Q: What is the target?

A: It is CutA, a divalent-cation tolerance protein from Alcaligenaceae, and the binder is a nanobody. Nothing here rests on binding measurements: structures and outcomes alike are predictions.

Q: The target sequence is: MTQVTASEFAAVVILSTAPDLILAKRISHLLIEEGLASCVHIGQPSLSMFAWDGDVQGEQELPMTIKTSERVLDQAVARIVELHPYDVPEVIVLPVIAGYGPYLEWINATTKS

The starting nanobody is: DVQLVESGGGLVQAGGSLGLSCAASGTILKIKIAGWYRQAPGKQREMVATSFPGGSTYYADSAKGRFTISRDNAKNTVYLQMNSLKPEDTAVYYCNYYEKVGFRSAENYWGQGTQVTVSS

Co-folded model of the target and the binder:
Amino acid sequence: MTQVTASEFAAVVILSTAPDLILAKRISHLLIEEGLASCVHIGQPSLSMFAWDGDVQGEQELPMTIKTSERVLDQAVARIVELHPYDVPEVIVLPVIAGYGPYLEWINATTKS
Amino acid sequence: DVQLVESGGGLVQAGGSLGLSCAASGTILKIKIAGWYRQAPGKQREMVATSFPGGSTYYADSAKGRFTISRDNAKNTVYLQMNSLKPEDTAVYYCNYYEKVGFRSAENYWGQGTQVTVSS
């Protein structure tokens, strides 16, 4: 019999990027240490293509997949923006509609303000 | 061609204070993120203090309450005031800047380092 904890906060994923590994690690460390994220998966350097200033431009960035909860979501988004060197950083929130129960419980337990 | 130059290092007795500064040469129009790192002999370089856009700051546990990072954007200069120094603070101190370059890019710069030695 699997018990579901009385967690009242859904898990969410934040998608963001960083310009290099140094900053990706610094942002990730701060979010986790402050209880604003449980885990950040930092991907390999990749090319972002985007429209800007009348042209299509490309820049190398590292993707960050940030696991957190609705409890701290607003704080986490605000913190990422504050820590970021871009004027308009990528910060996109996706709902987690399902997952492995113990993992989702861990996210709730580690994201307390 | 941007160069970061630290100054203010030296020898100080335990309990003393030092003020470090880091000035950029060349043209840096906007410093977004500035920080101080240190590396003691035989150890990995570690973050000490960071100043974020808008003036928010972060300190490593070893520095909280004793060190203060500040910046003068008009001079492209970042400071680290170190008080109540301990022998464990002995290290080479490096400044680090991030400058916004484009819409989705930033450049990272490091200084050459300045030695801080705290005698017991």
């Amino acid at each position: 019999m699997t018990q579901v904890t009385a967690s009242e906060f859904a898990a969410v994923v934040i998608l963001s990027t960083a310009p290099d590994l140094i900053l990706a690690k610094r942002i990730s460390h701060l979010l986790i240490e402050e209880g604003l994220a449980s885990c950040v998966h930092i991907g390999q350097p990749s090319l972002s293509m985007f429209a800007w200033d009348g042209d299509v431009q490309g820049e190398q960035e590292l993707p960050m997949t940030i696991k957190t909860s609705e409890r701290v979501l607003d704080q986490a988004v605000a913190r990422i923006v504050e820590l970021h060197p871009y004027d308009v950083p990528e910060v996109i929130v996706l709902p987690v509609i399902a997952g492995y129960g113990p993992y989702l419980e861990w996210i709730n337990a580690t994201t307390k303000s | 061609d941007v160069q970061l130059v630290e100054s203010g290092g030296g020898l100080v007795q335990a309990g003393g204070s030092l003020g470090l500064s880091c000035a950029a040469s060349g043209t840096i129009l906007k410093i977004k993120i500035a920080g101080w790192y240190r590396q003691a002999p035989g150890k990995q370089r570690e973050m000490v203090a960071t100043s974020f856009p808008g003036g928010s700051t972060y300190y490593a546990d070893s520095a909280k309450g004793r060190f203060t990072i500040s910046r003068d954007n008009a001079k492209n200069t970042v400071y680290l005031q170190m008080n109540s120094l301990k022998p464990e603070d002995t290290a080479v101190y490096y400044c680090n800047y991030y400058e916004k370059v484009g819409f989705r890019s930033a450049e990272n710069y490091w200084g050459q380092g300045t030695q801080v030695t705290v005698s017991s």

Where is the site?

A: Numbering each chain sequentially, it spans a helical face of the target (L23, R26, L30, E82, L83), a loop (P85, Y86, D87) and strands carrying F50, W52 and E61. Each design is compared with the template, the best sequence so far.

Q: What do the replacements T50L, F103L and R104S do together?

A: Predicted binding is greatly reduced. In the template, CDR2's T50 only grazes target R26, while CDR3's F103 rests on target F50, W52 and V88, and R104 forms salt bridges with target E61 and E90. The new design has no reliable pose, so no single replacement can be blamed.

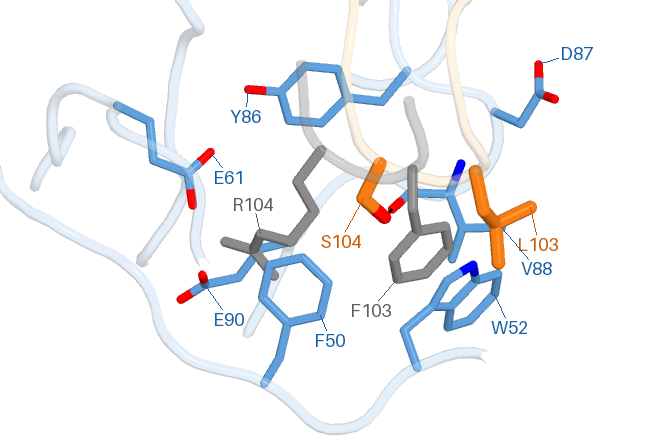
R104S and F103L near target F50, W52, E61 and E90, with old side chains gray, new ones orange and target residues blue. The close-ups each come from a single predicted structure, whose polar contacts are dashed; some don't hold up in repeat predictions, and the text doesn't count them.

Q: What about Y58D in CDR2?

A: It is computed to be favorable and becomes the template. The tyrosine lies against target L30 and hydrogen-bonds to E33. Aspartate keeps the L30 contact and forms a salt bridge with target R26, which probably outweighs having the negative E33 nearby.

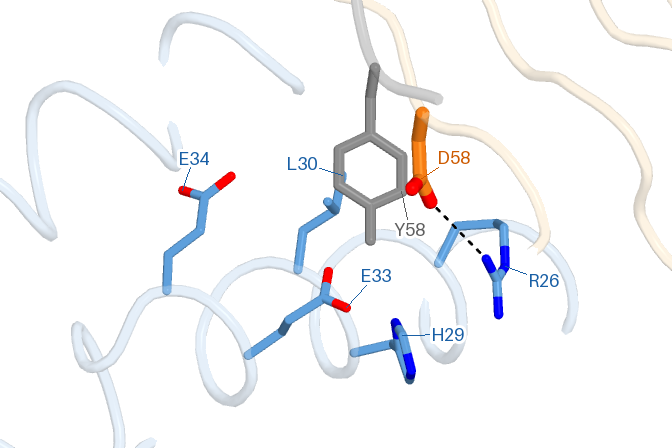
Y58D with target R26, L30 and E33.

Q: And G102N in CDR3?

A: Predicted binding is unchanged, so glycine stays. It has no steady contact, whereas asparagine reaches target W52. Binder F103 gains a backbone hydrogen bond to target D87, but R104 loses its hold on target Y86 and its close fit against E61. The gains and losses may cancel.

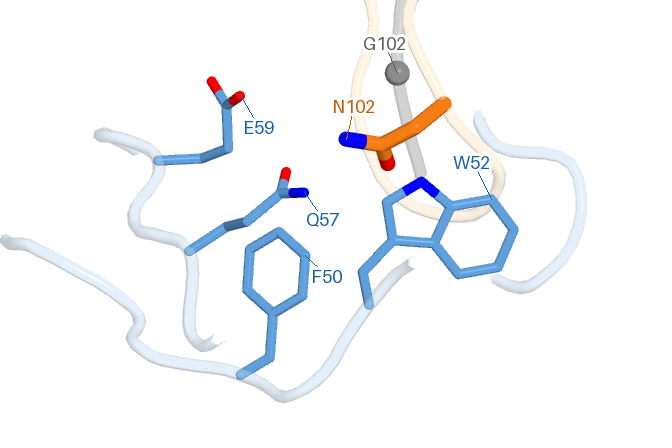
G102N with target F50, W52 and E59.

Q: How does K100L in CDR3 fare?

A: Predicted binding is improved, and leucine enters the template. The lysine's salt bridge with target D87 goes, while leucine nestles against both Y86 and D87. Nonpolar contact with the tyrosine may be worth more than that charge pair, particularly as binder K32 already pairs with D87.

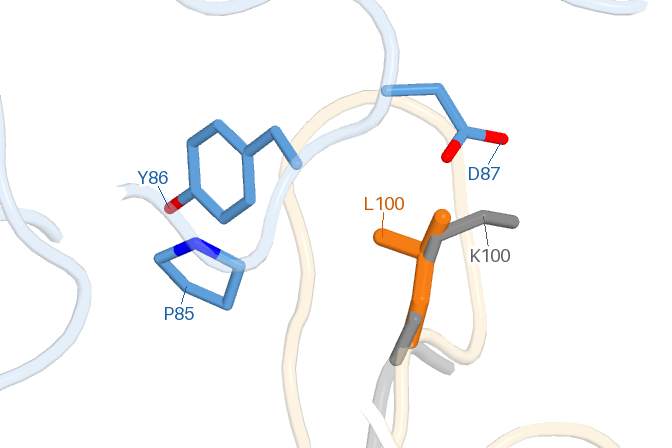
K100L with target P85, Y86 and D87.

Q: What happens with I33L, F52P and S105L?

A: The combination is computed to be strongly unfavorable and is dropped. In CDR1, L33 keeps target L23 and P85 and adds L83; in CDR3, L105 touches target E59 as serine does. CDR2's F52 covers target R26, L30 and L83, but proline reaches only E82 and L83. Losing that broad aromatic cover is a plausible cause, though it is not isolated.

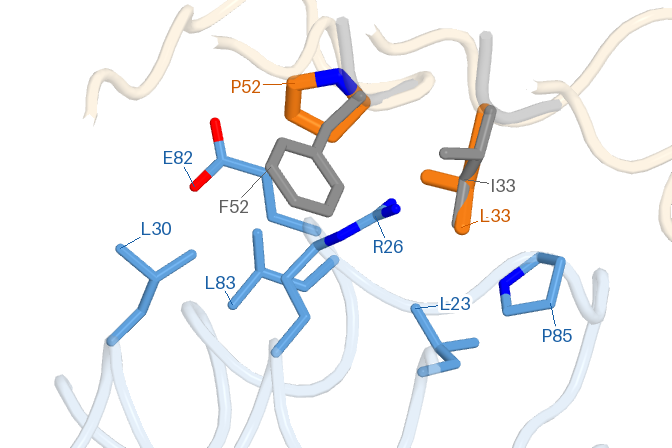
I33L and F52P with target L23, R26, L30, L83 and P85.

Q: What does D58R do?

A: It reduces predicted binding, so aspartate stays. Both side chains touch target L30. Arginine trades the aspartate's closeness to target E33 for a salt bridge with E34, but comes near the positive R79. With target R26 also in the neighborhood, this spot seems to suit a negative charge better.

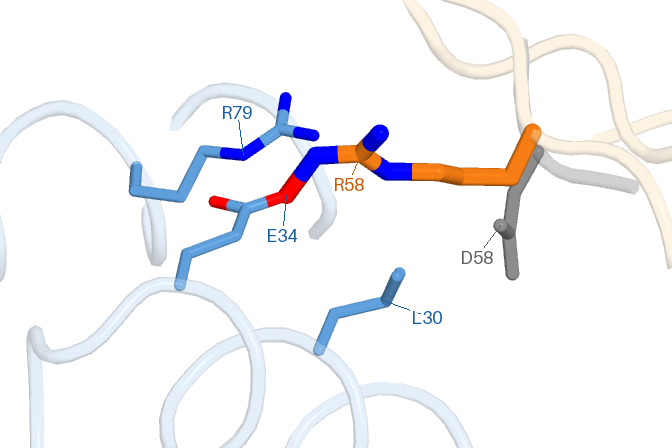
D58R with target L30, E34 and R79.

Q: And K30R in CDR1?

A: Predicted binding stays about level, and the template keeps lysine. Either residue forms a salt bridge with target D87, so the two positive side chains appear interchangeable.

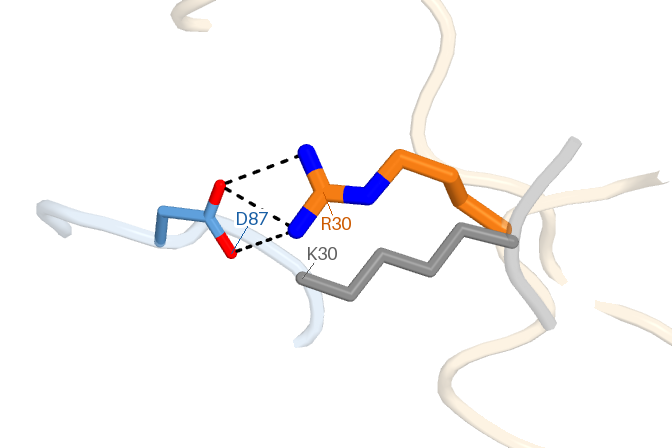
K30R with target D87.

Q: What about F52Y?

A: This is computed to be neutral, and phenylalanine remains. Tyrosine still lies over target L30 and L83, though it loses the R26 contact. The ring probably does the work, since the added hydroxyl finds no partner on the target.

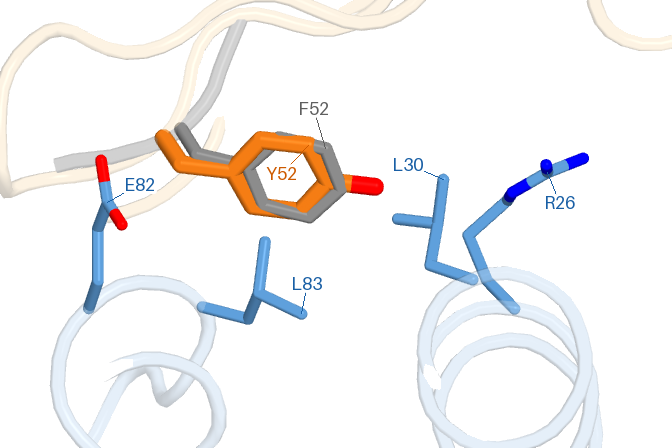
F52Y with target R26, L30 and L83.

Q: How do K30R, E99D and F103P fare together?

A: They improve predicted binding, and all three join the template. R30 keeps the salt bridge to target D87, and CDR3 position 99 has no steady contact before or after. Proline retains the phenylalanine's contacts with target F50 and W52 but not V88, and binder L100 lets go of D87. The contacts don't explain the gain. Proline may stiffen the loop, but although K30R alone is neutral, the other two are never separated.

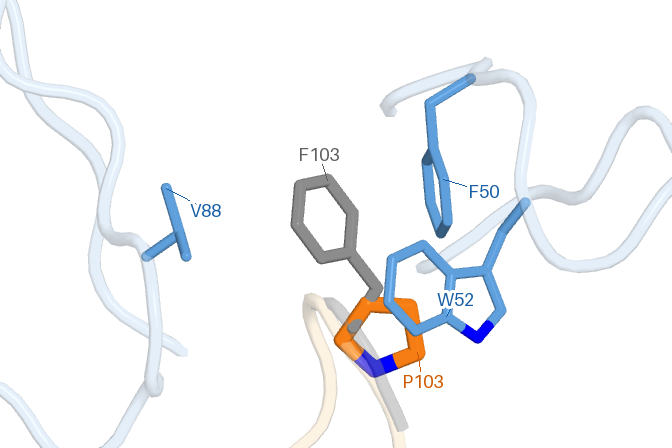
F103P with target F50, W52 and V88.

Q: What comes of F52I, G54R and L100F?

A: Predicted binding falls sharply, and none is kept. Isoleucine abandons target R26, L30 and L83, touching only E82. CDR2's G54 makes a backbone hydrogen bond with target E82, whereas arginine holds no steady contact. F100 sits against target D87 instead of Y86, and binder P103 shifts from target F50 toward D87 and V88. Any of the three could be responsible.

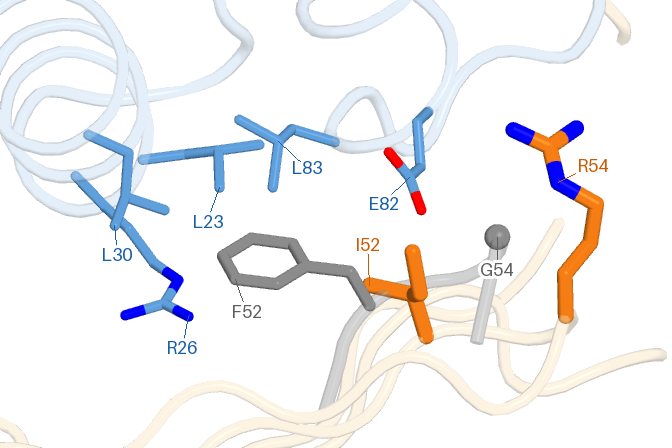
F52I and G54R with target R26, L30, E82 and L83.

Q: And S56Q in CDR2?

A: It leaves predicted binding unchanged, so serine stays. Serine hydrogen-bonds to target R79 and E82; glutamine keeps the R79 bond and leans against E82. There seems to be room for either neutral polar side chain.

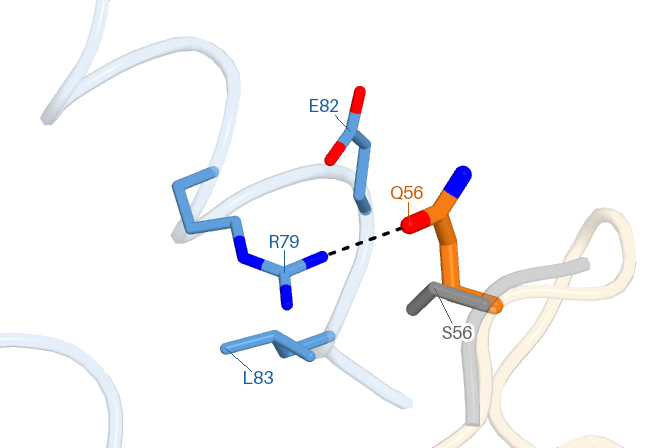
S56Q with target R79, E82 and L83.

Q: What does L100W do?

A: It is computed to be unfavorable, and leucine is retained. Tryptophan exchanges the contact with target Y86 for a hydrogen bond to D87. Binder P103 again leaves target F50, and R104 loses its backbone hydrogen bond to Y86. The bulky ring probably displaces CDR3.

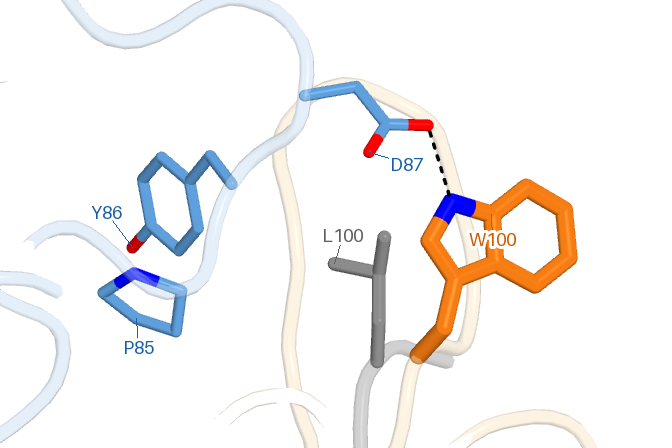
L100W with target P85, Y86 and D87.

Q: What about R104H?

A: Predicted binding is reduced, so arginine stays. Histidine still touches target F50 and E61 and keeps the backbone bond to Y86, but the salt bridges to E61 and E90 vanish. Shorter and mostly uncharged, it apparently cannot serve this acidic pair.

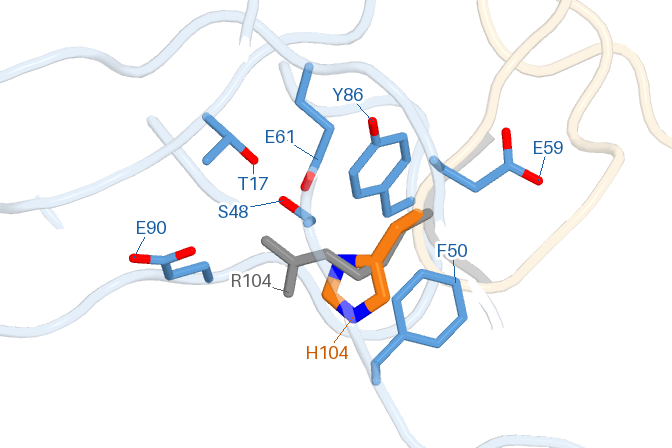
R104H with target F50, E61, Y86 and E90.

Q: And R104E?

A: This is computed to be unfavorable and is discarded. Glutamate preserves the contacts with target F50 and Y86, but loses the salt bridges and puts a negative charge beside E61. Together with histidine, it suggests that arginine's positive charge matters beyond filling space.

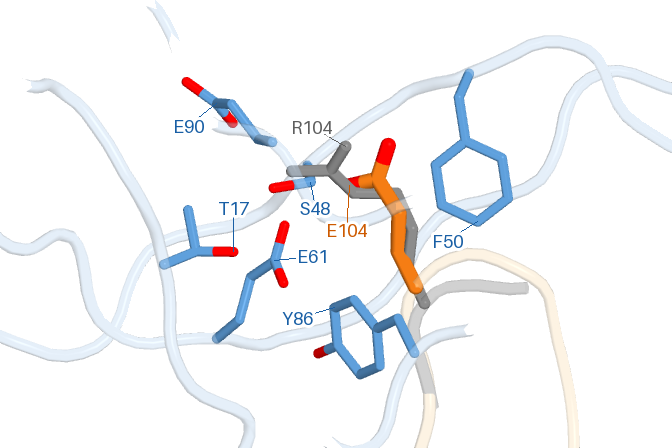
R104E with target F50, E61, Y86 and E90.

Q: How does K32E in CDR1 fare?

A: Predicted binding is reduced, and lysine remains. Both residues rest on target P85, but the salt bridge with D87 gives way to two neighboring negative charges, the likely cause.

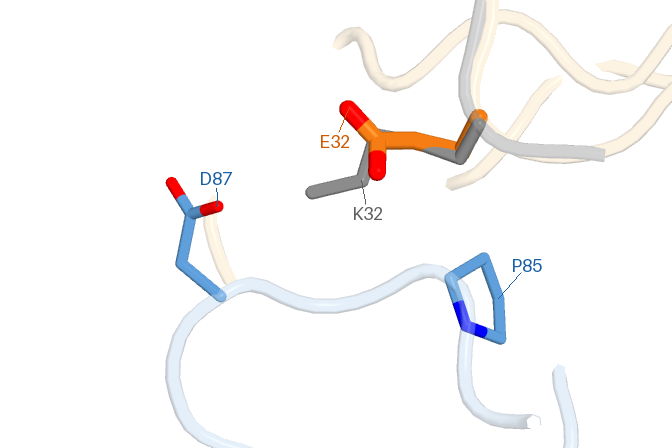
K32E with target P85 and D87.

Q: What happens with I33V, S56K and A106H?

A: Together they greatly reduce predicted binding, and the template stands. Valine keeps the isoleucine's contacts with target L23 and P85. Lysine gives up the serine's hydrogen bonds, pairing with target E34 and touching L83 but approaching the positive R79. In CDR3, histidine retains the alanine's contact with target P19 but not P85, and R104 loses its backbone bond to Y86. Repulsion and crowding may both contribute; neither is isolated.

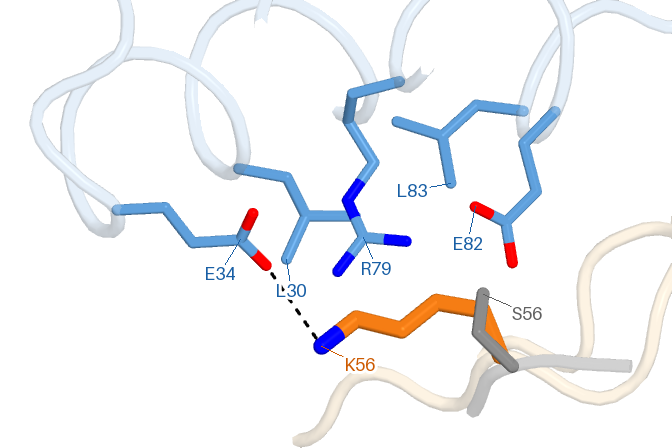
S56K with target E34, R79, E82 and L83.

Q: Which design is best overall?

A: The one carrying K30R, Y58D, E99D, K100L and F103P. Its predicted binding is greatly improved over the start, and its interface is modelled with confidence.

Its sequence is: DVQLVESGGGLVQAGGSLGLSCAASGTILRIKIAGWYRQAPGKQREMVATSFPGGSTDYADSAKGRFTISRDNAKNTVYLQMNSLKPEDTAVYYCNYYDLVGPRSAENYWGQGTQVTVSS

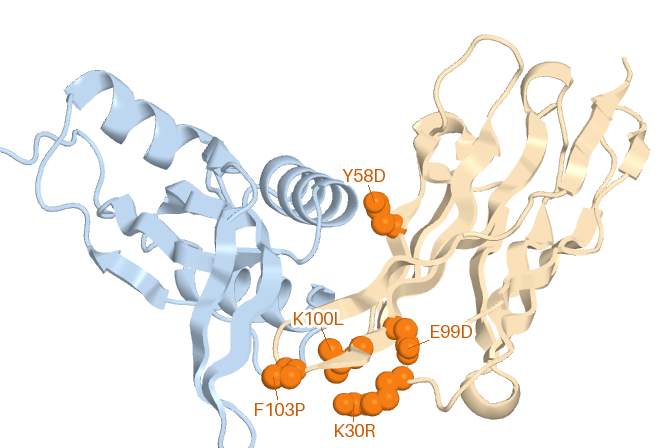
The final complex, with the target pale blue, the binder pale orange and side chains that differ from the start as orange spheres.

Q: What does this target want from a binder?

A: The predictions favor positive side chains facing its acidic residues: arginine at binder position 104 for target E61 and E90, and lysine at 32, with lysine or arginine at 30, for D87. They favor aspartate at 58 near target R26, an aromatic ring at 52 over L30 and L83, a neutral polar residue at 56 for R79 and E82, and leucine at 100 against Y86. Proline at 103 fits against target F50 and W52, though its own contribution is uncertain.

They argue against glutamate at 32 or 104, histidine at 104, arginine at 58 and tryptophan at 100. Removing the ring at 52 or the glycine at 54, or placing lysine at 56, also looks risky, but that evidence comes only from combined replacements.